Oily side chains gain from burial, while charges and backbone amides need partners when they leave water. A binder must meet both demands on this target, a hemerythrin-like domain-containing protein from Rhodospirillales, whose site combines helical surfaces with an N-terminal strand. All structures and outcomes here are computed, not measured.

Target: MIEINFPPLDSDHRFLMAMLDELARAAREGADANLLEDQSLEVTASLESHFAKEERMLEECLDAKRGQHMARHAELLDSMSAMNGAVLSALGPVGAYERVMSFANELALEVAAFDLEAAPGILALQKS

Starting minibinder: HATIRENDGEPEVELELVLDDGTIVNVTIGKEGEFVFVVIDPTKMPETVDEWIKILQKIIDELKKYDFKNPTLKSYADSAIQQMEALIKLLQQ

Backbone model:
């Protein structure tokens, strides 16, 4: 997890990373495809909600890189949706674990980039 | 100036960076290169991406110079350096 002590979003990021850890663990332990599917759908829904929250914040502070963040969010959502129960089951325990952790690392980089780029504008809105 | 400390008990690498304007950034680095930044005074939060890139580059430089005694913590630092380099590249896009 990559974090910059940014209270408005820190709990969302910790929650998302915890869900990805649970998915990766379930996959490594050989969970059936139905459980992996349910957990994958839960992560996808939470990620969509979190990205919508971030995109609203970027709009409110008129962030110049909002379009770039939205494009990266769309790519991450596509990658998350592709890690469905059937795909994870077919990869086997080790392959599925590695796939989920690779995604978690990419998500952590976008989270850190968003926080670093948007934090000044968002903090200014909170003080007003 | 920068101070690095190996905390074998956690385990983690702890780094304190003091910038020229007195801003203090604490960095905690854990396994798999996970890291957390804390700007001690939020009113001194760096305001530009370029300032953050300079901070990240300084942290990378200090981690590369430090002579780790604990090989596990050296591995944590090496992984964090790779992630910080990837983050800088993303921020420069």
């Amino acid at each position: 997890m990559i974090e910059i002590n940014f209270p408005p979003l820190d709990s969302d990021h910790r929650f998302l990373m915890a869900m990805l850890d649970e998915l990766a663990r379930a996959a490594r332990e050989g969970a059936d495809a139905n459980l992996l599917e349910d957990q994958s759908l839960e992560v996808t829904a939470s990620l969509e909600s979190h990205f919508a929250k971030e995109e609203r914040m970027l709009e409110e502070c008129l962030d110049a890189k909002r379009g770039q963040h939205m494009a990266r969010h769309a790519e991450l959502l596509d990658s998350m949706s592709a890690m469905n129960g059937a795909v994870l089951s077919a990869l086997g325990p080790v392959g599925a674990y590695e796939r989920v952790m690779s995604f978690a690392n990419e998500l952590a980089l976008e989270v850190a980039a968003f926080d670093l780029e948007a934090a000044p504008g968002i903090l200014a809105l909170q003080k007003s | 100036h920068a101070t690095i400390r190996e905390n074998d008990g956690e385990p983690e690498v702890e780094l304190e960076l003091v910038l020229d304007d007195g801003t203090i950034v604490n960095v905690t680095i854990g396994k798999e290169g996970e890291f957390v930044f804390v700007v001690i005074d939020p009113t001194k939060m760096p305001e530009t991406v370029d300032e953050w890139i300079k901070i990240l580059q300084k942290i990378i430089d200090e981690l590369k110079k430090y002579d780790f005694k604990n090989p596990t913590l050296k591995s944590y630092a090496d992984s964090a350096i790779q992630q910080m380099e990837a983050l800088i590249k993303l921020l420069q896009q």

Each candidate carries binder mutations made on the parent, the best design so far.

The binder's Glu34 hydrogen-bonds to the backbone of target Met1, and its Val36 rests on target Glu3. What do E34Q and V36F do? The modelled interface is about as good as before, so the parent stays. Gln34 only grazes Met1, while Phe36 still meets Glu3. The larger ring finds no additional partner.

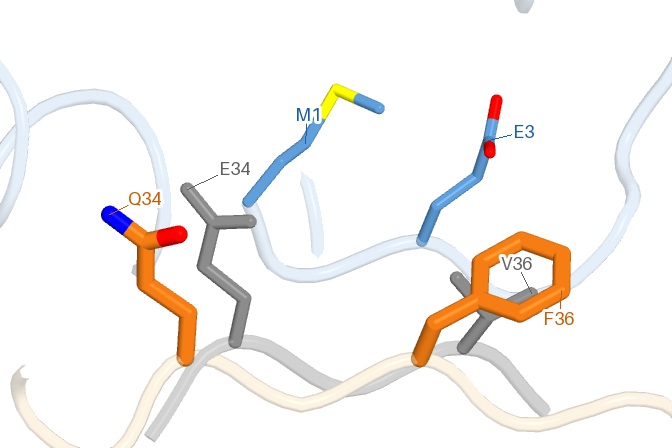
V36F and E34Q near target Met1 and Glu3, with old side chains gray, new ones orange and target residues blue. The close-ups each come from a single predicted structure, whose polar contacts are dashed; the text goes by what most predictions agree on, which may be fewer bonds.

The binder's Pro46 brushes target Pro120, and its Leu87 lies against target Ala112, Ala113 and Leu116. How do P46M and L87R fare? The pair is predicted to destabilize the complex and is dropped. No reliable pose emerges, but arginine plausibly suits this nonpolar patch poorly.

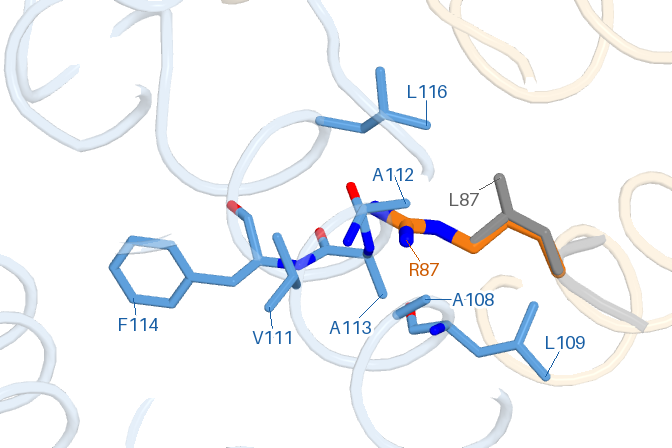
L87R overlaid on the parent's pose, near target Ala112, Ala113 and Leu116.

What about L90A with Q93Y, given that binder Leu90 contacts target Arg72, Leu109 and Ala113, and binder Gln93 skims target Lys65, Gln68 and Arg72? The modelled interface deteriorates, and the parent stands. The binder cannot be placed with confidence. Alanine may be too short to replace leucine's packing, though the tyrosine could also contribute.

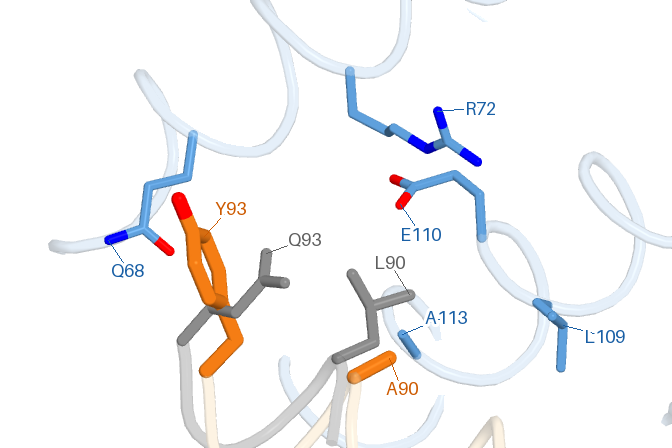
L90A and Q93Y near target Gln68, Arg72, Leu109 and Ala113.

Binder Glu34 still touches target Met1, while binder Val39 has no steady partner. What follows from E34L and V39T? This candidate is predicted to stabilize the complex and becomes the parent. Leu34 pairs backbone to backbone with Met1, and Thr39 lightly touches target Asn5. Binder Val36 gains a backbone bond to Met1 as Phe35 loses its bonds to Met1 and Glu3. The strands may have found a better alignment, through either mutation or both.

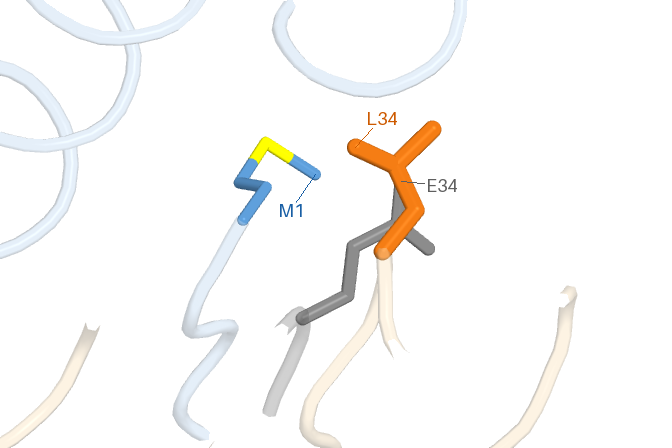
E34L beside target Met1.

The binder's Asp41 makes no lasting contact, and its Gln83 bonds to the backbone of target Met1 and leans on Ile2. Where do D41S and Q83Y lead? The modelled interface improves greatly, and both are carried forward. Ser41 grazes target Asn5, and Tyr83 covers target Met1, Ile2 and Asn105. Binder Leu34 leaves Met1 for target Asp21 and Arg25. Engaging that helix may explain the gain, as might removing a negative charge near an acidic target.

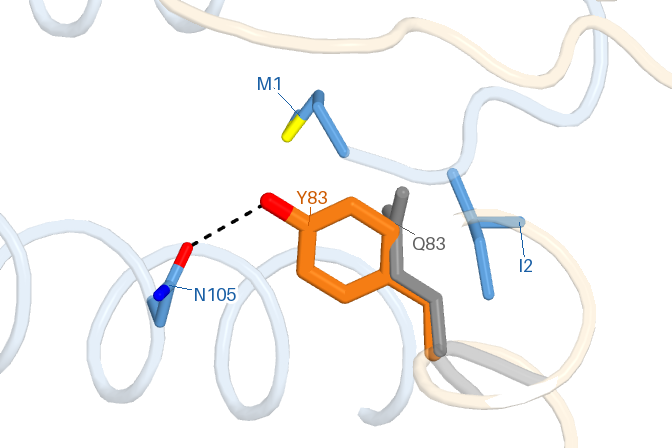
Q83Y with target Met1, Ile2 and Asn105.

How does the complex respond to F37K and W52V, when binder Phe37 touches target Met1, Glu3 and Met17, and binder Trp52 touches target Ile4 and Leu116? The modelled interface deteriorates sharply, and neither is kept. Lys37 forms a salt bridge with Glu3 but loses Met17 and approaches the like charge of target Arg14. Val52 no longer reaches Ile4. The salt bridge apparently cannot repay the loss of the aromatic rings.

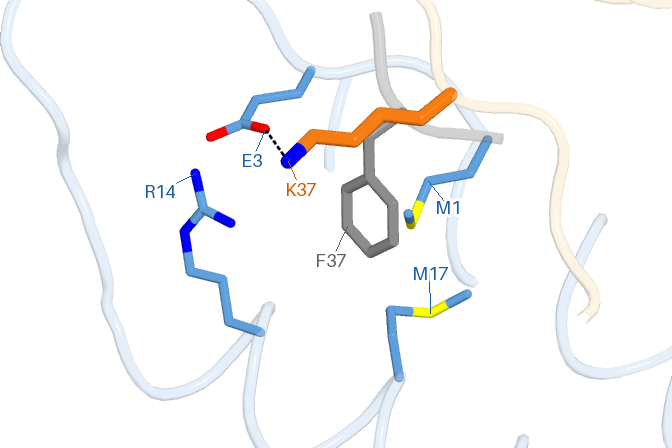
F37K among target Met1, Glu3, Arg14 and Met17.

In the current parent, binder Thr39 hydrogen-bonds to target Glu3, and binder Val49 sits against target Glu117. What is the effect of T39R and V49Y? They are predicted to destabilize the complex, so the parent is retained. Arg39 makes a salt bridge with Glu3, and Tyr49 keeps Glu117. However, binder Leu90 and Leu91 both lose target Ala113, and Leu90 loses target Arg72, suggesting that the added bulk unseats their helix.

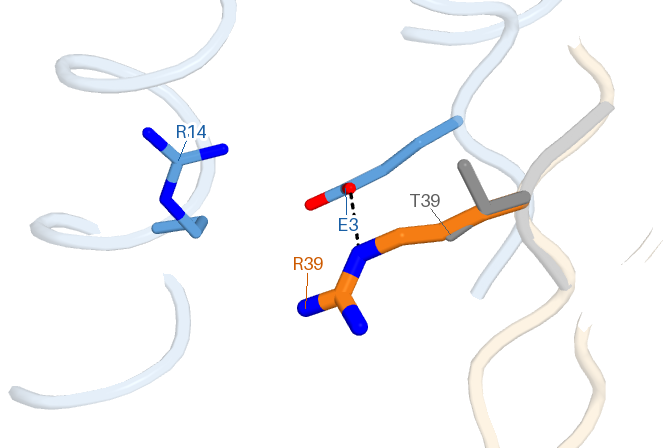
T39R near target Glu3 and Arg14.

Binder Phe35 nestles among target Met17, Asp21, Met101 and Ala104, and binder Leu87 meets target Ile2, Ala112 and Ala113. What happens with F35Y and L87Y? The pair is predicted to destabilize the complex severely and is discarded. With no trustworthy pose, one can only infer that a hydroxyl at 35 or a ring at 87 fits these largely nonpolar surroundings badly.

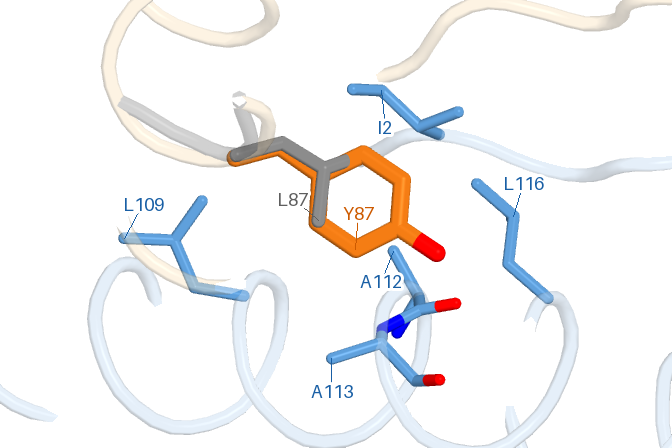
L87Y overlaid on the parent's pose, near target Ile2, Ala112, Ala113 and Leu116.

What do L34I and V49L change, when binder Leu34 contacts target Asp21, Arg25, Tyr97 and Met101, and binder Val49 contacts target Glu117? The modelled interface deteriorates greatly, leaving the parent in place. The pose shifts: Ile34 keeps Met101 but bonds to the backbone of target Met1, and binder Phe35 loses Asp21, Met101 and Ala104. Leu49 adds target Leu116. Isoleucine's branching beside the backbone may disfavor the parent's loop shape, although the larger Leu49 could also move the binder.

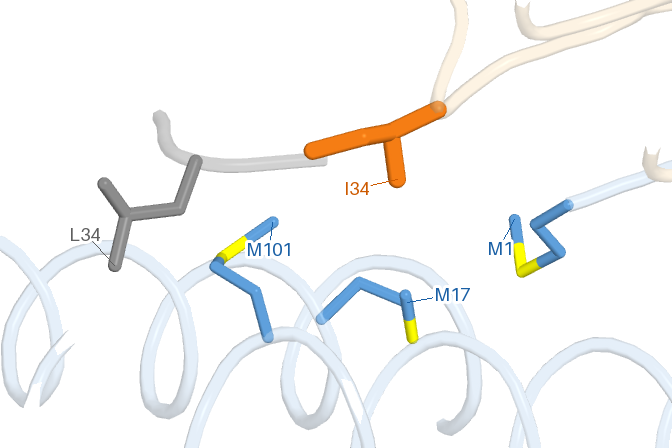
L34I with the parent overlaid, near target Met1, Met17 and Met101.

The binder's Glu32 forms a salt bridge with target Arg14, and its Phe35 spans target Met17, Asp21, Met101 and Ala104. How do E32L and F35L compare with the parent? They are predicted to destabilize the complex and are set aside. Leu32 hardly reaches Arg14, and Leu35 holds only the methionines. Leucine probably underfills the ring's space, and the lost salt bridge might also matter.

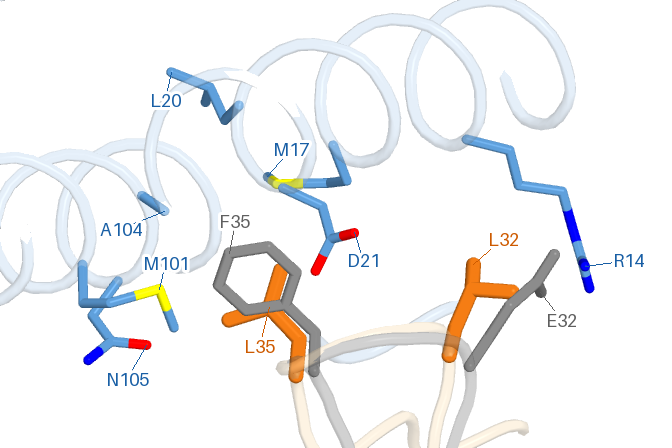
F35L and E32L near target Arg14, Met17, Asp21, Met101 and Ala104.

Binder Ile40 pairs its backbone with target Glu3, and binder Met84 lies on target Ile2. What comes of I40T and M84L? A large deterioration of the modelled interface rules this candidate out. In a shifted pose, Thr40 has no steady contact, Leu84 scarcely touches Ile2, and binder Leu34 leaves target Asp21 and Arg25. Either side chain may have helped hold the paired strands in position.

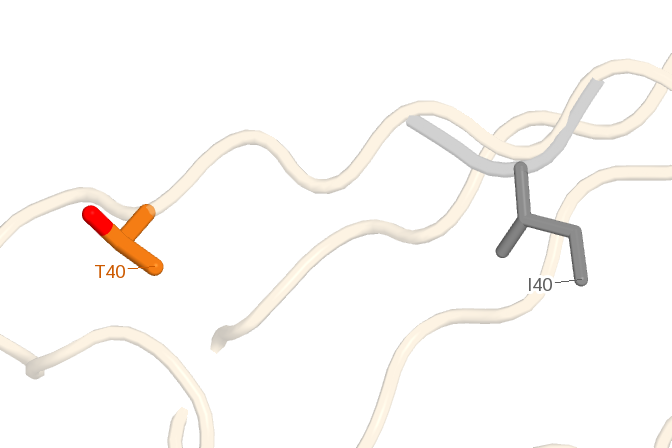
I40T with the parent overlaid and no target residue close enough to draw.

And L34Q with I40L, where binder Leu34 meets target Asp21, Arg25, Tyr97 and Met101, and binder Ile40 bonds to target Glu3? Predicted stability is essentially unchanged, and the parent stays. Gln34 loses Arg25 but keeps the other partners and hydrogen-bonds to Tyr97. Leu40 pairs with the backbone of Glu3 and target Asn5. Position 34 seems to accept a polar side chain that preserves the backbone bond to Asp21.

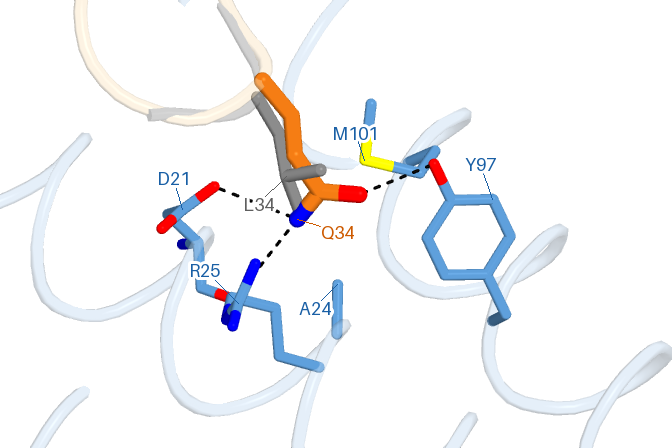
L34Q among target Asp21, Arg25, Tyr97 and Met101.

Binder Glu32 pairs with target Arg14, and binder Tyr83 covers target Met1, Ile2 and Asn105. What results from E32L with Y83Q? The modelled interface improves, making this the parent. Leu32 brushes Arg14 and target Asp21, Gln83 regains its bond to the backbone of Met1, and binder Leu91 picks up target Leu116. Neither the salt bridge nor the tyrosine appears essential. In hindsight, F35L is the likelier cause of the earlier setback involving E32L, and D41S may have mattered more than Q83Y.

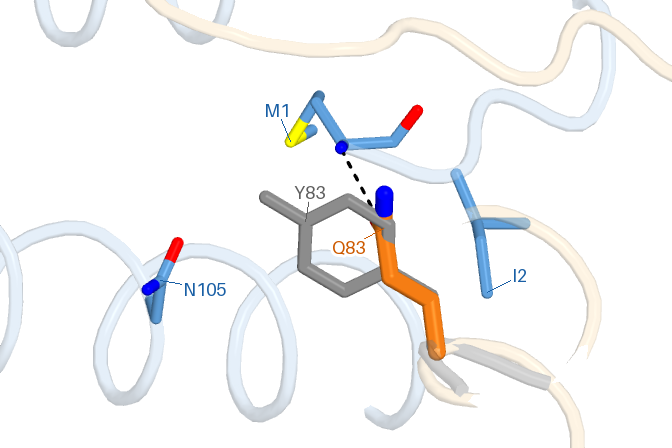
Y83Q with target Met1, Ile2 and Asn105.

How do I40L and L90K perform, with binder Ile40 bonded to target Glu3 and binder Leu90 against target Arg72, Leu109 and Ala113? They are predicted to destabilize the complex strongly and are not adopted. Lys90 forms a salt bridge with target Glu110 but loses Leu109 and sits near the positive Arg72. The pose moves, Leu40 disengages, and binder Leu34 abandons target Asp21 and Arg25. Repulsion and lost packing are plausible causes, though I40L may share responsibility.

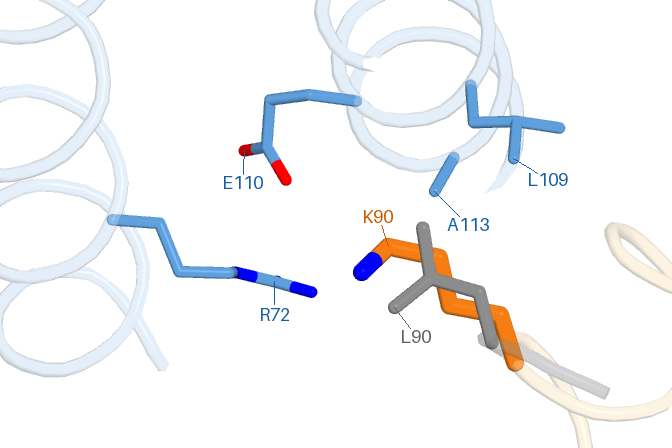
L90K among target Arg72, Leu109, Glu110 and Ala113.

The binder's own Ile4 has no steady target contact, whereas its Ile40 bonds to target Glu3. What do I4L and I40L bring? The modelled interface deteriorates markedly, and the parent holds. Neither leucine engages the target steadily, and a shift takes binder Leu34 from target Asp21 and Arg25 to Met1. The contacts do not reveal why. I40L was tolerated alongside L34Q in an earlier parent, so its effect may depend on context.

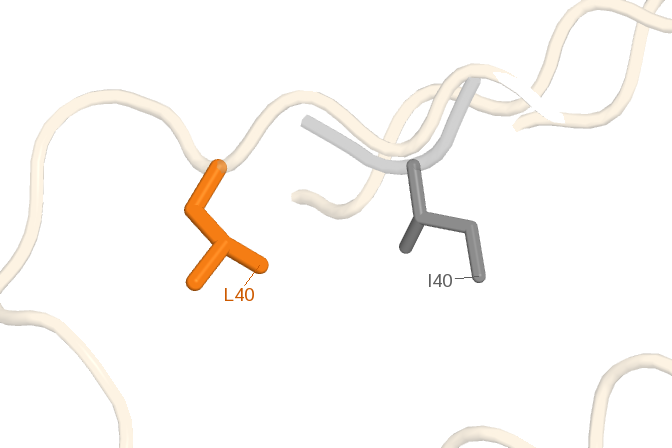
I40L with the parent overlaid and no target residue within drawing range.

Binder Phe37 now touches target Met1, Glu3, Arg14 and Met17, and binder Ile40 still pairs with Glu3. What about F37K and I40S? This candidate is predicted to destabilize the complex greatly and is dropped. The pose changes, leaving Lys37 against only target Asn5 and Ser40 without a steady partner. Binder Leu34 again leaves target Asp21 and Arg25. Both candidates with F37K fare badly, suggesting that the ring matters, although neither isolates it.

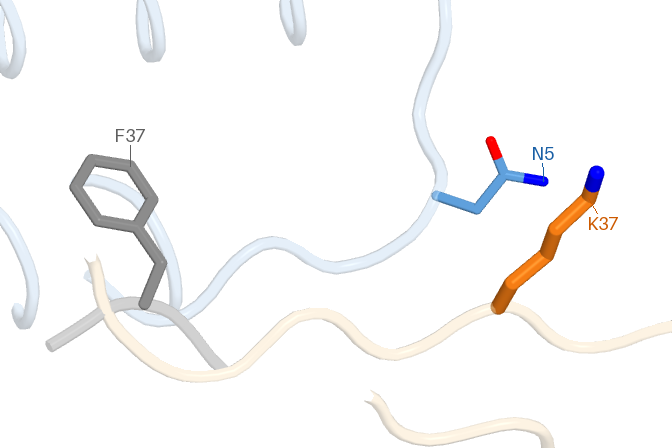
F37K with the parent overlaid, beside target Asn5.

The best design carries E32L, E34L, V39T and D41S, with position 83 back at glutamine. Its modelled interface is confidently placed and much improved over the start.

Final sequence: HATIRENDGEPEVELELVLDDGTIVNVTIGKLGLFVFVTISPTKMPETVDEWIKILQKIIDELKKYDFKNPTLKSYADSAIQQMEALIKLLQQ

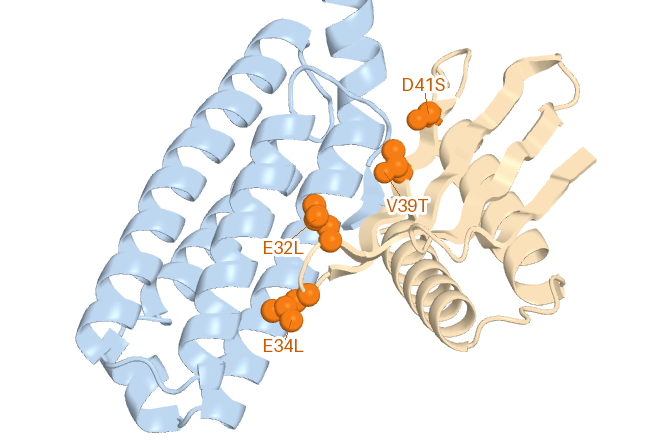
The final complex, with the target pale blue, the binder pale orange and side chains that differ from the start as orange spheres.

The predictions favor a binder strand whose positions 36, 38 and 40 pair with the backbone of target Met1 and Glu3, with threonine at 39 bonding to Glu3. They favor phenylalanine at 35 and 37 around target Met17, and leucine or glutamine at 34 reaching target Asp21. On the binder's helices, they favor Trp52 against target Ile4 and Leu116, a compact Val49, Gln83 and Met84 beside target Ile2, and leucines at 87, 90 and 91 over the target surface from Leu109 to Glu117.

Since mutations come in pairs, individual preferences remain inferences. The predictions discourage trading nonpolar packing for charge at binder positions 37, 87 and 90, even when a salt bridge forms. They also argue against shrinking the aromatic residues, enlarging 49 or 87, placing a polar residue at 40, and any change that pulls the loop at 34 away from the target's Asp21 helix.